# Antibody mutations at the interface with HPr

Target, phosphocarrier protein HPr: MTDEARRNKGVLLPVRKAIVQSPIGLHARPAAVFVRAVTDSGLPVRIGKEGIAPVDARSLLEVMTADFHCGCQVELSIDPDALPARYSVESAEAALEGLMLLLEADAAA

Starting antibody Fv, with heavy and light chains each numbered sequentially: VH: EVQLVESGAEVKKPGSSVKVSCKASGGDVNALVISWVRQAPGQGLEWMGRIVPILGATRYAQKFQGRVTITADESTSTAYMELSSLRSEDTAVYYCARLLVRRGRYSLDYWGQGTTVTVSS VL: QSALTQPASVSGSLGQSVTISCTGTSSDVDRYKYFSWYQQHPGKAPNLMIYDTNRASGVSNRFSGSKSGNTASLTISGLQAEDEADYYCSSQTSSNDIVFGGGTKLTVL

Structure prediction before any mutation:
């Protein structure tokens, strides 16, 4: 979906692209950390990659089943009609930037 | 046109703590990602850590882990950096700055004016 | 010990060009190819000049950034007296910590 299509609702849809940097991808502990952060935010974040329908980033099962491997480009999105009242578009975008920081961190030893 | 306005200069004794504020004037701190950077006299820039205020998520540089606490207060639109167990080498100017993250590109595009912290006996 | 190496100083005459280099080590910056450049005058906060290879808003076209492999370069053409300042490069570690180079003092002769 393009930014122009999302403007039809009078609000720019919060969308961010990131690259998964965890060596094992979004599996096991990295997935749990990410899903916990999404859940704690209270935002209905979806995560997708080319070739699949976006999945609910609040669901550990969906995230792991979608198999977001290391190096995978993903897209984080939120339906603007589903933003909780305490969020503005701007604060939702800042939240997505924070979630991108988690996806792009390499928890290296 | 958000501006980052920091608190005034501080003189502290060794062993004490300092808490520097960074107000997001003309905006909402929850719409920002805030980093803290310090600079000792005649020295280079040193990244201390960051906060994503809307998430309450923090990351600290390993050098400061255990001594630094970064927080934000939504009601006053202000971020804070607290550094404990101060030593003379903590004498520095402390900056807050907005972190902009776009497709793996990290930059600090707005800076506060800096807060001088002097640690002396 | 710094992940980013800069020369301690460079100099150039009024009207000439100078280039300041910033080289990352293979352990930290091989995975991150995006560099930023900051200018700092005495007693002032740093000012973002270049992010990746793009000029920040309001920055003169005399400043340009480039990169090749793990080395970024800041080139300042048509040197003016006000260009005399400290210049810092930055990038991020694999854990998304920001790292700065040691800084380069530019002297305009």
């Amino acid at each position: 979906m393009t930014d122009e299509a999302r403007r039809n609702k009078g609000v720019l849809l919060p969308v961010r692209k990131a690259i998964v940097q965890s060596p094992i991808g979004l599996h096991a502990r990295p997935a749990a950390v990410f899903v916990r952060a999404v859940t704690d935010s209270g935002l209905p974040v979806r995560i997708g990659k080319e070739g699949i329908a976006p999945v609910d980033a609040r669901s550990l099962l969906e995230v792991m089943t979608a198999d977001f491997h290391c190096g995978c480009q993903v897209e984080l999105s939120i339906d603007p009609d589903a933003l909780p009242a305490r969020y503005s578009v701007e604060s939702a975008e800042a939240a997505l930037e924070g979630l991108m920081l988690l996806l792009e961190a390499d928890a290296a030893a | 046109e958000v501006q980052l306005v920091e608190s005034g200069a501080e003189v502290k004794k060794p062993g004490s703590s300092v808490k520097v504020s960074c107000k997001a004037s003309g905006g909402d701190v929850n719409a920002l990602v805030i980093s803290w950077v310090r600079q000792a006299p005649g020295q280079g820039l040193e990244w201390m850590g960051r906060i994503v205020p809307i998430l309450g998520a923090t990351r600290y540089a390993q050098k400061f882990q255990g001594r630094v606490t970064i927080t934000a207060d939504e009601s006053t639109s202000t971020a804070y950096m607290e550094l404990s167990s101060l030593r003379s080498e903590d004498t520095a100017v402390y900056y807050c700055a907005r972190l902009l993250v776009r497709r793996g590109r990290y930059s600090l595009d707005y800076w506060g004016q800096g807060t001088t912290v002097t640690v002396s006996s | 010990q710094s992940a980013l190496t800069q020369p301690a100083s460079v100099s150039g005459s009024l009207g000439q060009s100078v280039t300041i280099s910033c080289t990352g080590t293979s352990s930290d910056v091989d995975r991150y190819k995006y560099f930023s450049w900051y200018q700092q005058h005495p007693g002032k906060a740093p000012n973002l000049m270049i992010y990746d290879t793009n000029r920040a808003s309001g920055v003169s076209n005399r400043f340009s950034g480039s990169k090749s492999g793990n080395t970024a370069s800041l080139t300042i053409s048509g040197l003016q007296a006000e260009d005399e300042a400290d210049y810092y490069c930055s990038s991020q570690t694999s854990s998304n910590d920001i790292v700065f180079g040691g800084g380069t003092k530019l002297t305009v002769l």

Every structure and outcome described here is a computer prediction, not a measurement.

## The heavy loops and the light-chain flank

Problem: Heavy V101, in CDR-H3, only grazes target E97, M100 and L101. What does V101F do?

Solution: Predicted binding is much stronger, and this variant becomes the template, the design that receives further mutations. The phenylalanine rests against target R16, E97 and M100. In these surroundings, its ring probably reaches surface that valine leaves uncovered.

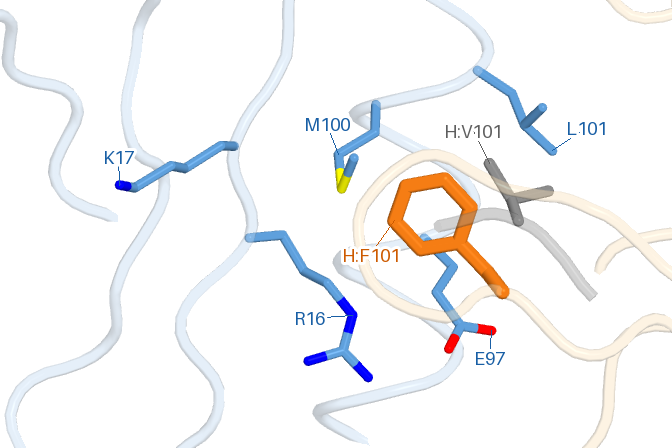
Heavy V101F near target R16, E97 and M100, with the old side chain gray, the new one orange and target residues blue. Throughout, dashed lines are the polar contacts of just the one model drawn; the text counts only contacts that most of the models share.

Problem: Heavy L32 in CDR-H1 brushes target A94, and light S95 in CDR-L3 brushes target A105. How does heavy L32V + light S95W fare?

Solution: It ranks far lower and is dropped. No reliable pose emerges. Valine may support its loop less well, or tryptophan may crowd the interface, but the effects cannot be separated.

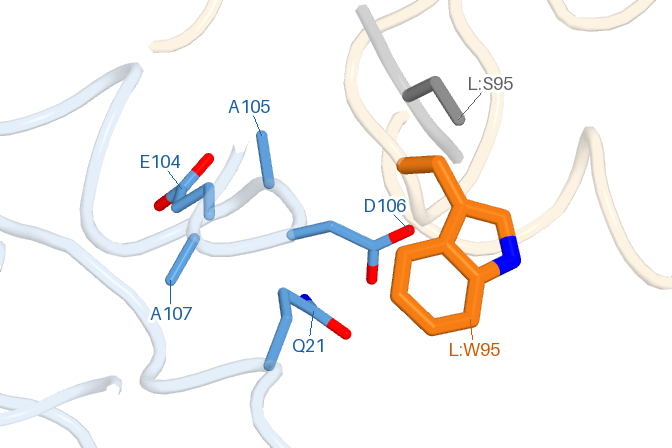
Light S95W near target A105, D106 and A107.

Problem: Heavy R50, in CDR-H2, lies against target L101. What follows from R50Y?

Solution: Computed binding goes down sharply, so arginine stays. The antibody cannot be placed with confidence. Perhaps a rigid ring fits poorly where the flexible arginine meets the target's leucine.

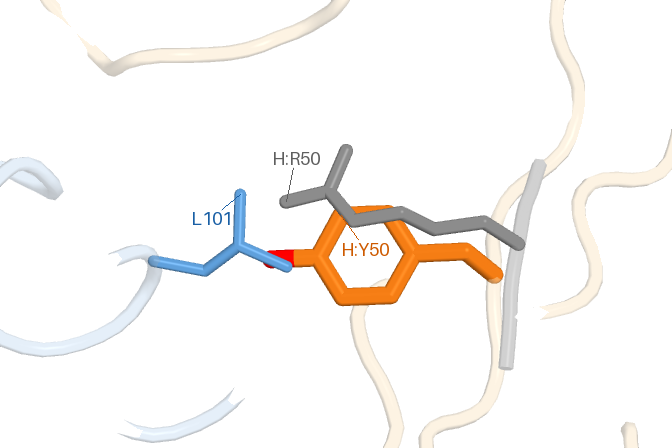
Heavy R50Y beside target L101.

Problem: Heavy L55, also in CDR-H2, touches the target's helices at S41, A95 and G98. What is the effect of L55F?

Solution: The mutation is predicted to be harmless but no help, and it is not kept. The ring adds target A37 and L99, and the pose shifts. Heavy R50 trades target L101 for a salt bridge to E97, while heavy I54 loses target A94. The gains and losses may cancel.

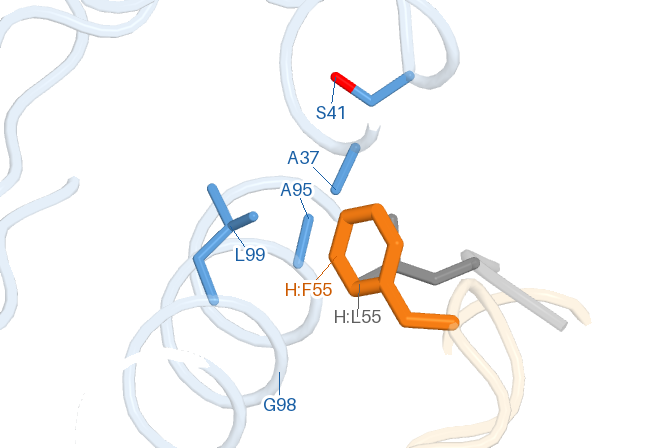
Heavy L55F among target A37, S41, A95, G98 and L99.

Problem: Light R31, in CDR-L1, leans on target Q21. How does R31L compare?

Solution: Predicted binding is far weaker, and the template stands. There is no dependable pose to inspect, but a hydrophobic leucine plausibly suits this polar spot less well than arginine.

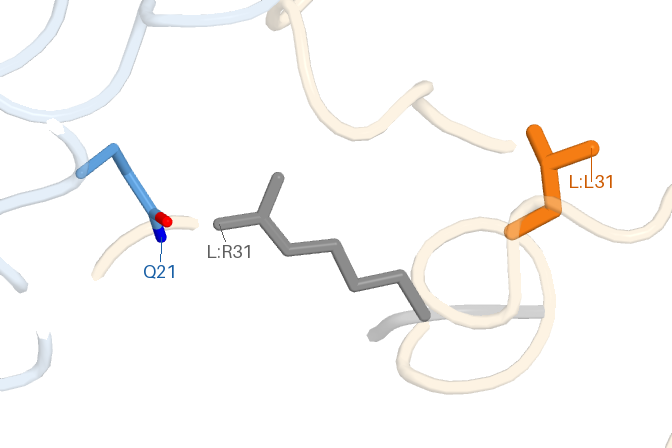
Light R31L, overlaid on the template's pose, beside target Q21.

Problem: Heavy F101 sits against target R16, E97 and M100. What happens with F101W?

Solution: The variant ranks higher and becomes the template. Tryptophan keeps the same partners. Light S95 now touches target A105 and hydrogen-bonds to the backbone of target D106, while light N96 hydrogen-bonds to target E104. The benefit may therefore be indirect, through a better-seated CDR-L3.

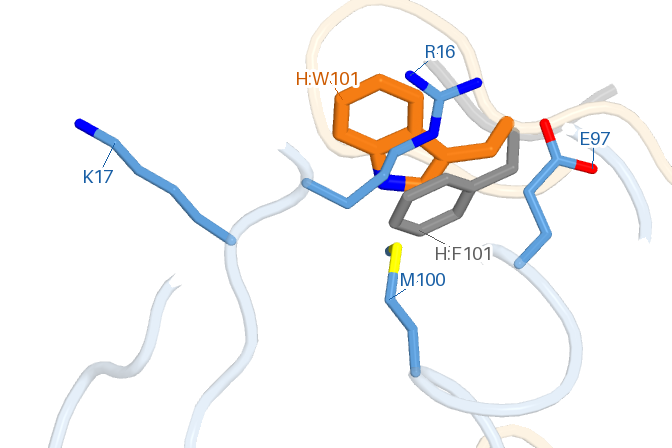
Heavy F101W near target R16, K17, E97 and M100.

Problem: Heavy A31 in CDR-H1 contacts target E90, while light N96 touches target L101 and hydrogen-bonds to E104. What does heavy A31K + light N96D do?

Solution: The pair is predicted to be very harmful and is discarded. The pose is uncertain. Aspartate could repel target E104, and lysine could be too long for alanine's place despite the nearby acid. Either mutation may be responsible.

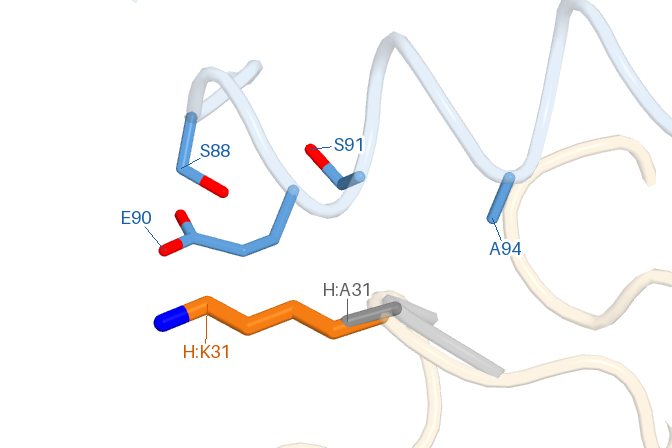
Heavy A31K near target S88, E90, S91 and A94.

Problem: With heavy W101 in the template, heavy L55 meets target S41, A95, G98 and L99. How does L55F fare here?

Solution: Computed binding goes down steeply, and leucine remains. No trustworthy pose results. The ring's earlier fit comes with a shift of the antibody, which this template may not tolerate.

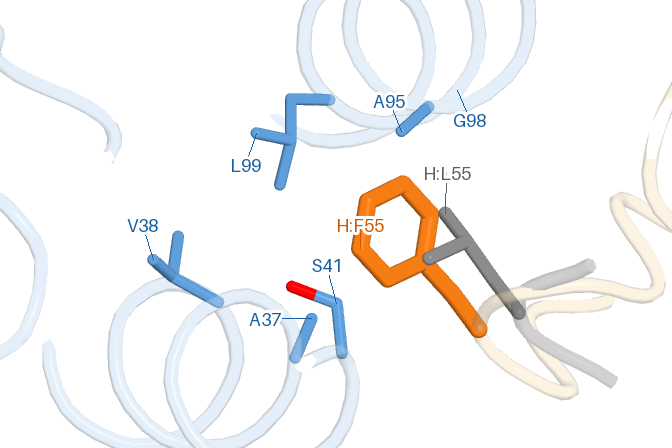
Heavy L55F near target A37, V38, S41 and L99.

## Around target E97 and E104, and across to CDR-H2

Problem: Heavy Y106 in CDR-H3 covers target M100 and L101, and light K33 in CDR-L1 forms a salt bridge with target E104. What comes of heavy Y106R + light K33H?

Solution: Predicted binding is stronger, and both mutations enter the template. Heavy R106 takes over the salt bridge, while light H33 makes no lasting target contact. Heavy W101 gains target L101 and a hydrogen bond to E104, although CDR-L3 loses its recently gained contacts. Engaging target E104 from CDR-H3 may be the advantage, but this variant cannot divide the credit.

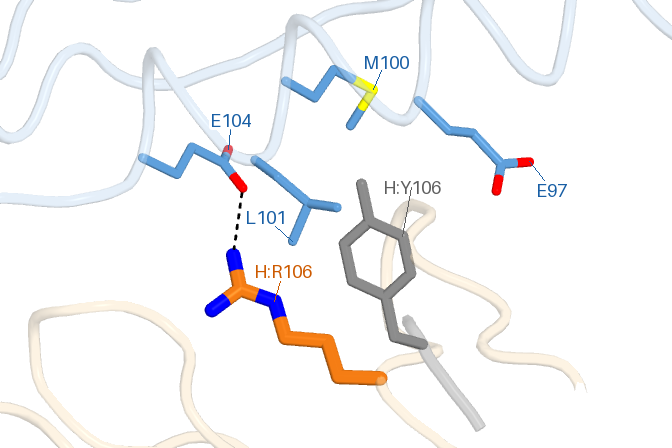
Heavy Y106R near target E97, M100, L101 and E104.

Problem: Heavy L55 still nestles against target S41, A95, G98 and L99. What does L55F do in this template?

Solution: It ranks far lower and is set aside. The prediction settles on no convincing pose. Leucine seems the more dependable fit to these helices, with room for a ring depending on the rest of the interface.

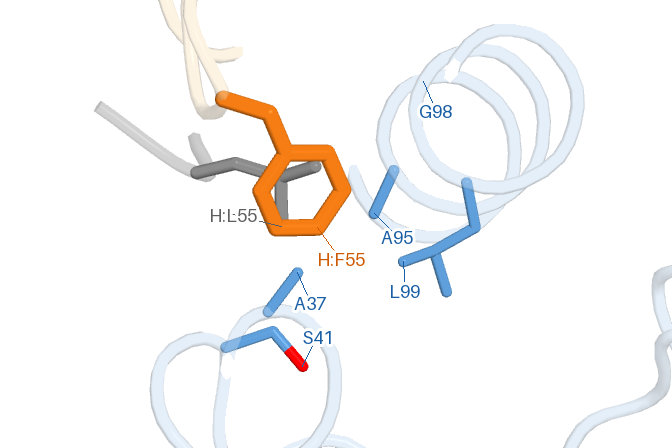
Heavy L55F beside target S41, A95, G98 and L99.

Problem: Heavy W101 contacts target M100 and L101 and hydrogen-bonds to E104, while light S95 just reaches target A107. How does heavy W101Y + light S95W compare?

Solution: Predicted binding is much weaker, so neither mutation is kept. Tyrosine touches target E97 and M100 without the E104 bond, and light W95 only skims target D106. The pose shifts, and heavy R102 loses its salt bridge to target E97, a plausible cost. Both variants containing light S95W fare badly, but neither tests it alone.

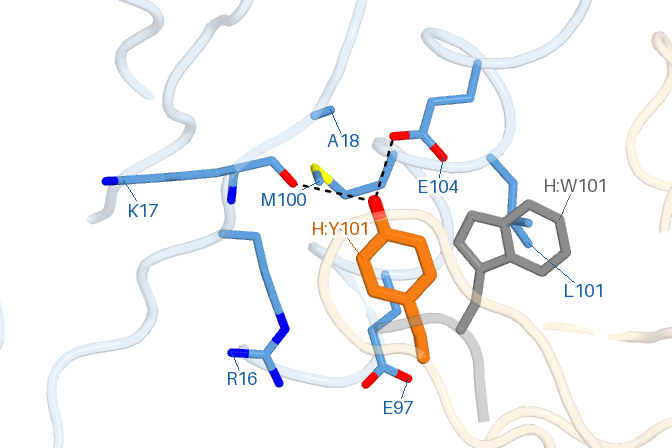
Heavy W101Y near target E97, M100, L101 and E104.

Problem: Heavy R106 pairs with target E104, and light R31 now has no consistent target partner. What is the effect of heavy R106K + light R31V?

Solution: Computed binding goes down, and the template is unchanged. Lysine keeps the salt bridge and touches target L101, while light V31 finds no steady partner. However, heavy W101 loses its hydrogen bond to target E104, and heavy R102 its bridge to target E97. Charge alone may not preserve this network, though the light mutation could also contribute.

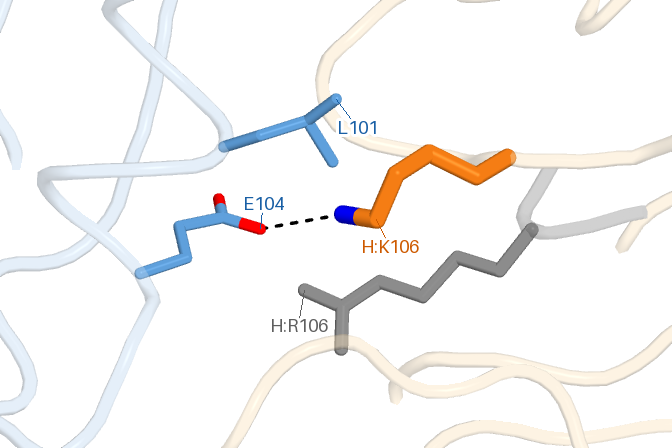
Heavy R106K beside target L101 and E104.

Problem: Heavy R106 forms its salt bridge to target E104. What happens with the reversion R106Y, leaving light H33 in place?

Solution: The mutation is predicted to be very harmful, and arginine stays. Tyrosine returns to target M100 and L101, the pose moves, and heavy W101 loses target L101 and E104. This isolates the arginine's value alongside light H33. The likely reason is that neither heavy 106 nor light 33 now offers target E104 a full positive charge.

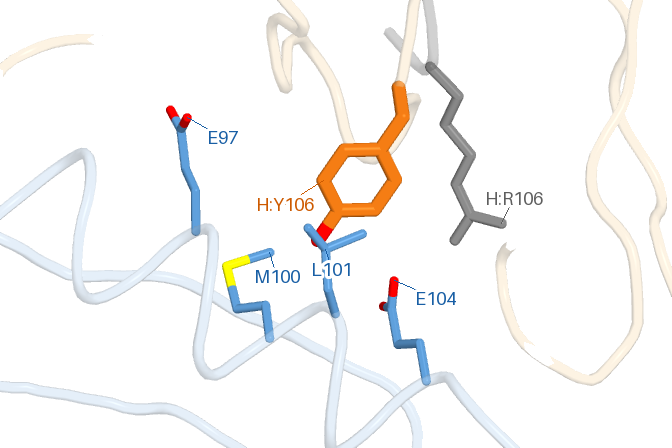
Heavy R106Y near target M100, L101 and E104.

Problem: Heavy W101 lies on target M100 and L101 and hydrogen-bonds to E104. What does the reversion W101V do?

Solution: Computed binding goes up, and the variant becomes the template. Valine now sits firmly against target E97, M100 and L101, and heavy R103 reaches the target strand at K17, A18 and I19. With heavy R106 and light H33 present, a small residue may let the loop settle closer. The preferred size here apparently depends on the neighbors.

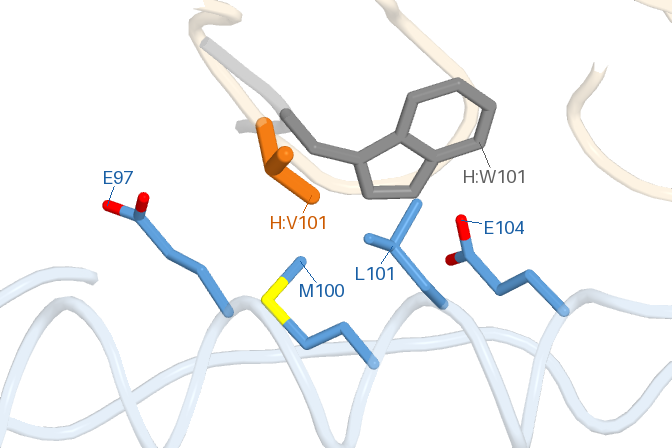
Heavy W101V near target E97, M100, L101 and E104.

## The target helix beside CDR-H1 and CDR-H2

Problem: Heavy V52, in CDR-H2, rests on target G98. How does V52E fare?

Solution: It ranks far lower and is not kept. Glutamate still touches target G98, but the antibody adopts a different pose. Glycine offers no countercharge, so burying an acid against it is probably costly.

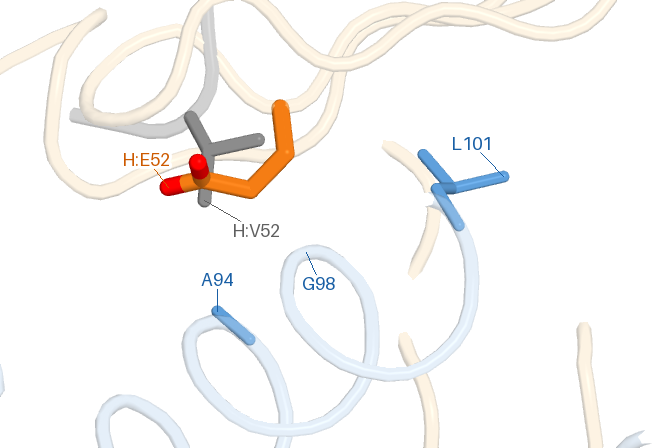
Heavy V52E near target A94, G98 and L101.

Problem: Heavy N30, in CDR-H1, makes only faint contact with target S91 and A94. What follows from N30S?

Solution: Predicted binding is much weaker, and asparagine stays. Serine makes the same faint contacts. Farther away, heavy L55 gains target L99, but heavy R102 loses its bridge to target E97 and heavy R103 loses target K17. The local contacts do not explain the drop, though an indirect effect on loop shape is possible.

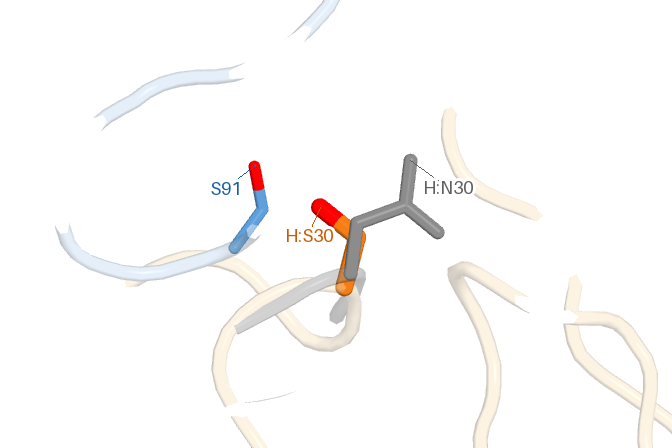
Heavy N30S beside target S91.

## The whole interface

The best design differs from the start by heavy Y106R + light K33H, with heavy 101 back at valine. It ranks far higher than the start, and its interface is predicted with confidence.

Final sequence: VH: EVQLVESGAEVKKPGSSVKVSCKASGGDVNALVISWVRQAPGQGLEWMGRIVPILGATRYAQKFQGRVTITADESTSTAYMELSSLRSEDTAVYYCARLLVRRGRRSLDYWGQGTTVTVSS VL: QSALTQPASVSGSLGQSVTISCTGTSSDVDRYHYFSWYQQHPGKAPNLMIYDTNRASGVSNRFSGSKSGNTASLTISGLQAEDEADYYCSSQTSSNDIVFGGGTKLTVL

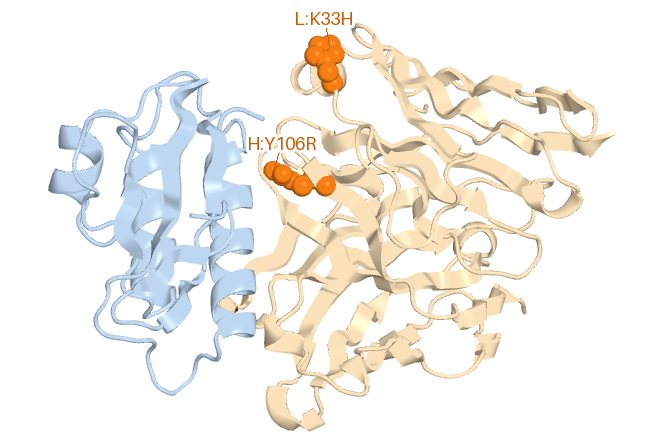
The final complex, with the target pale blue, the antibody pale orange and side chains that differ from the start as orange spheres.

The predictions favor aliphatic side chains against the target's helices. Heavy V52, I54 and L55 cover the patch around target A94, A95 and G98, and heavy V101 meets target M100 and L101. An aromatic residue at heavy 101 is favored alongside heavy Y106 and light K33, but valine outranks tryptophan once those become arginine and histidine.

Around this patch, the predictions favor arginines. Heavy R106 pairs with target E104, heavy R102 with target E4 and E97, and light R31 with target D106. Heavy R50 rests on target L101, and heavy R103 lies along the target's strands. Light Y32, S94 and N96 add hydrogen bonds to the target backbone.

The predictions argue against an acid at heavy 52, rings at heavy 50 or 55, leucine at light 31, and leaving target E104 without a positive partner. They also favor keeping asparagine at heavy 30, however little of the target it touches.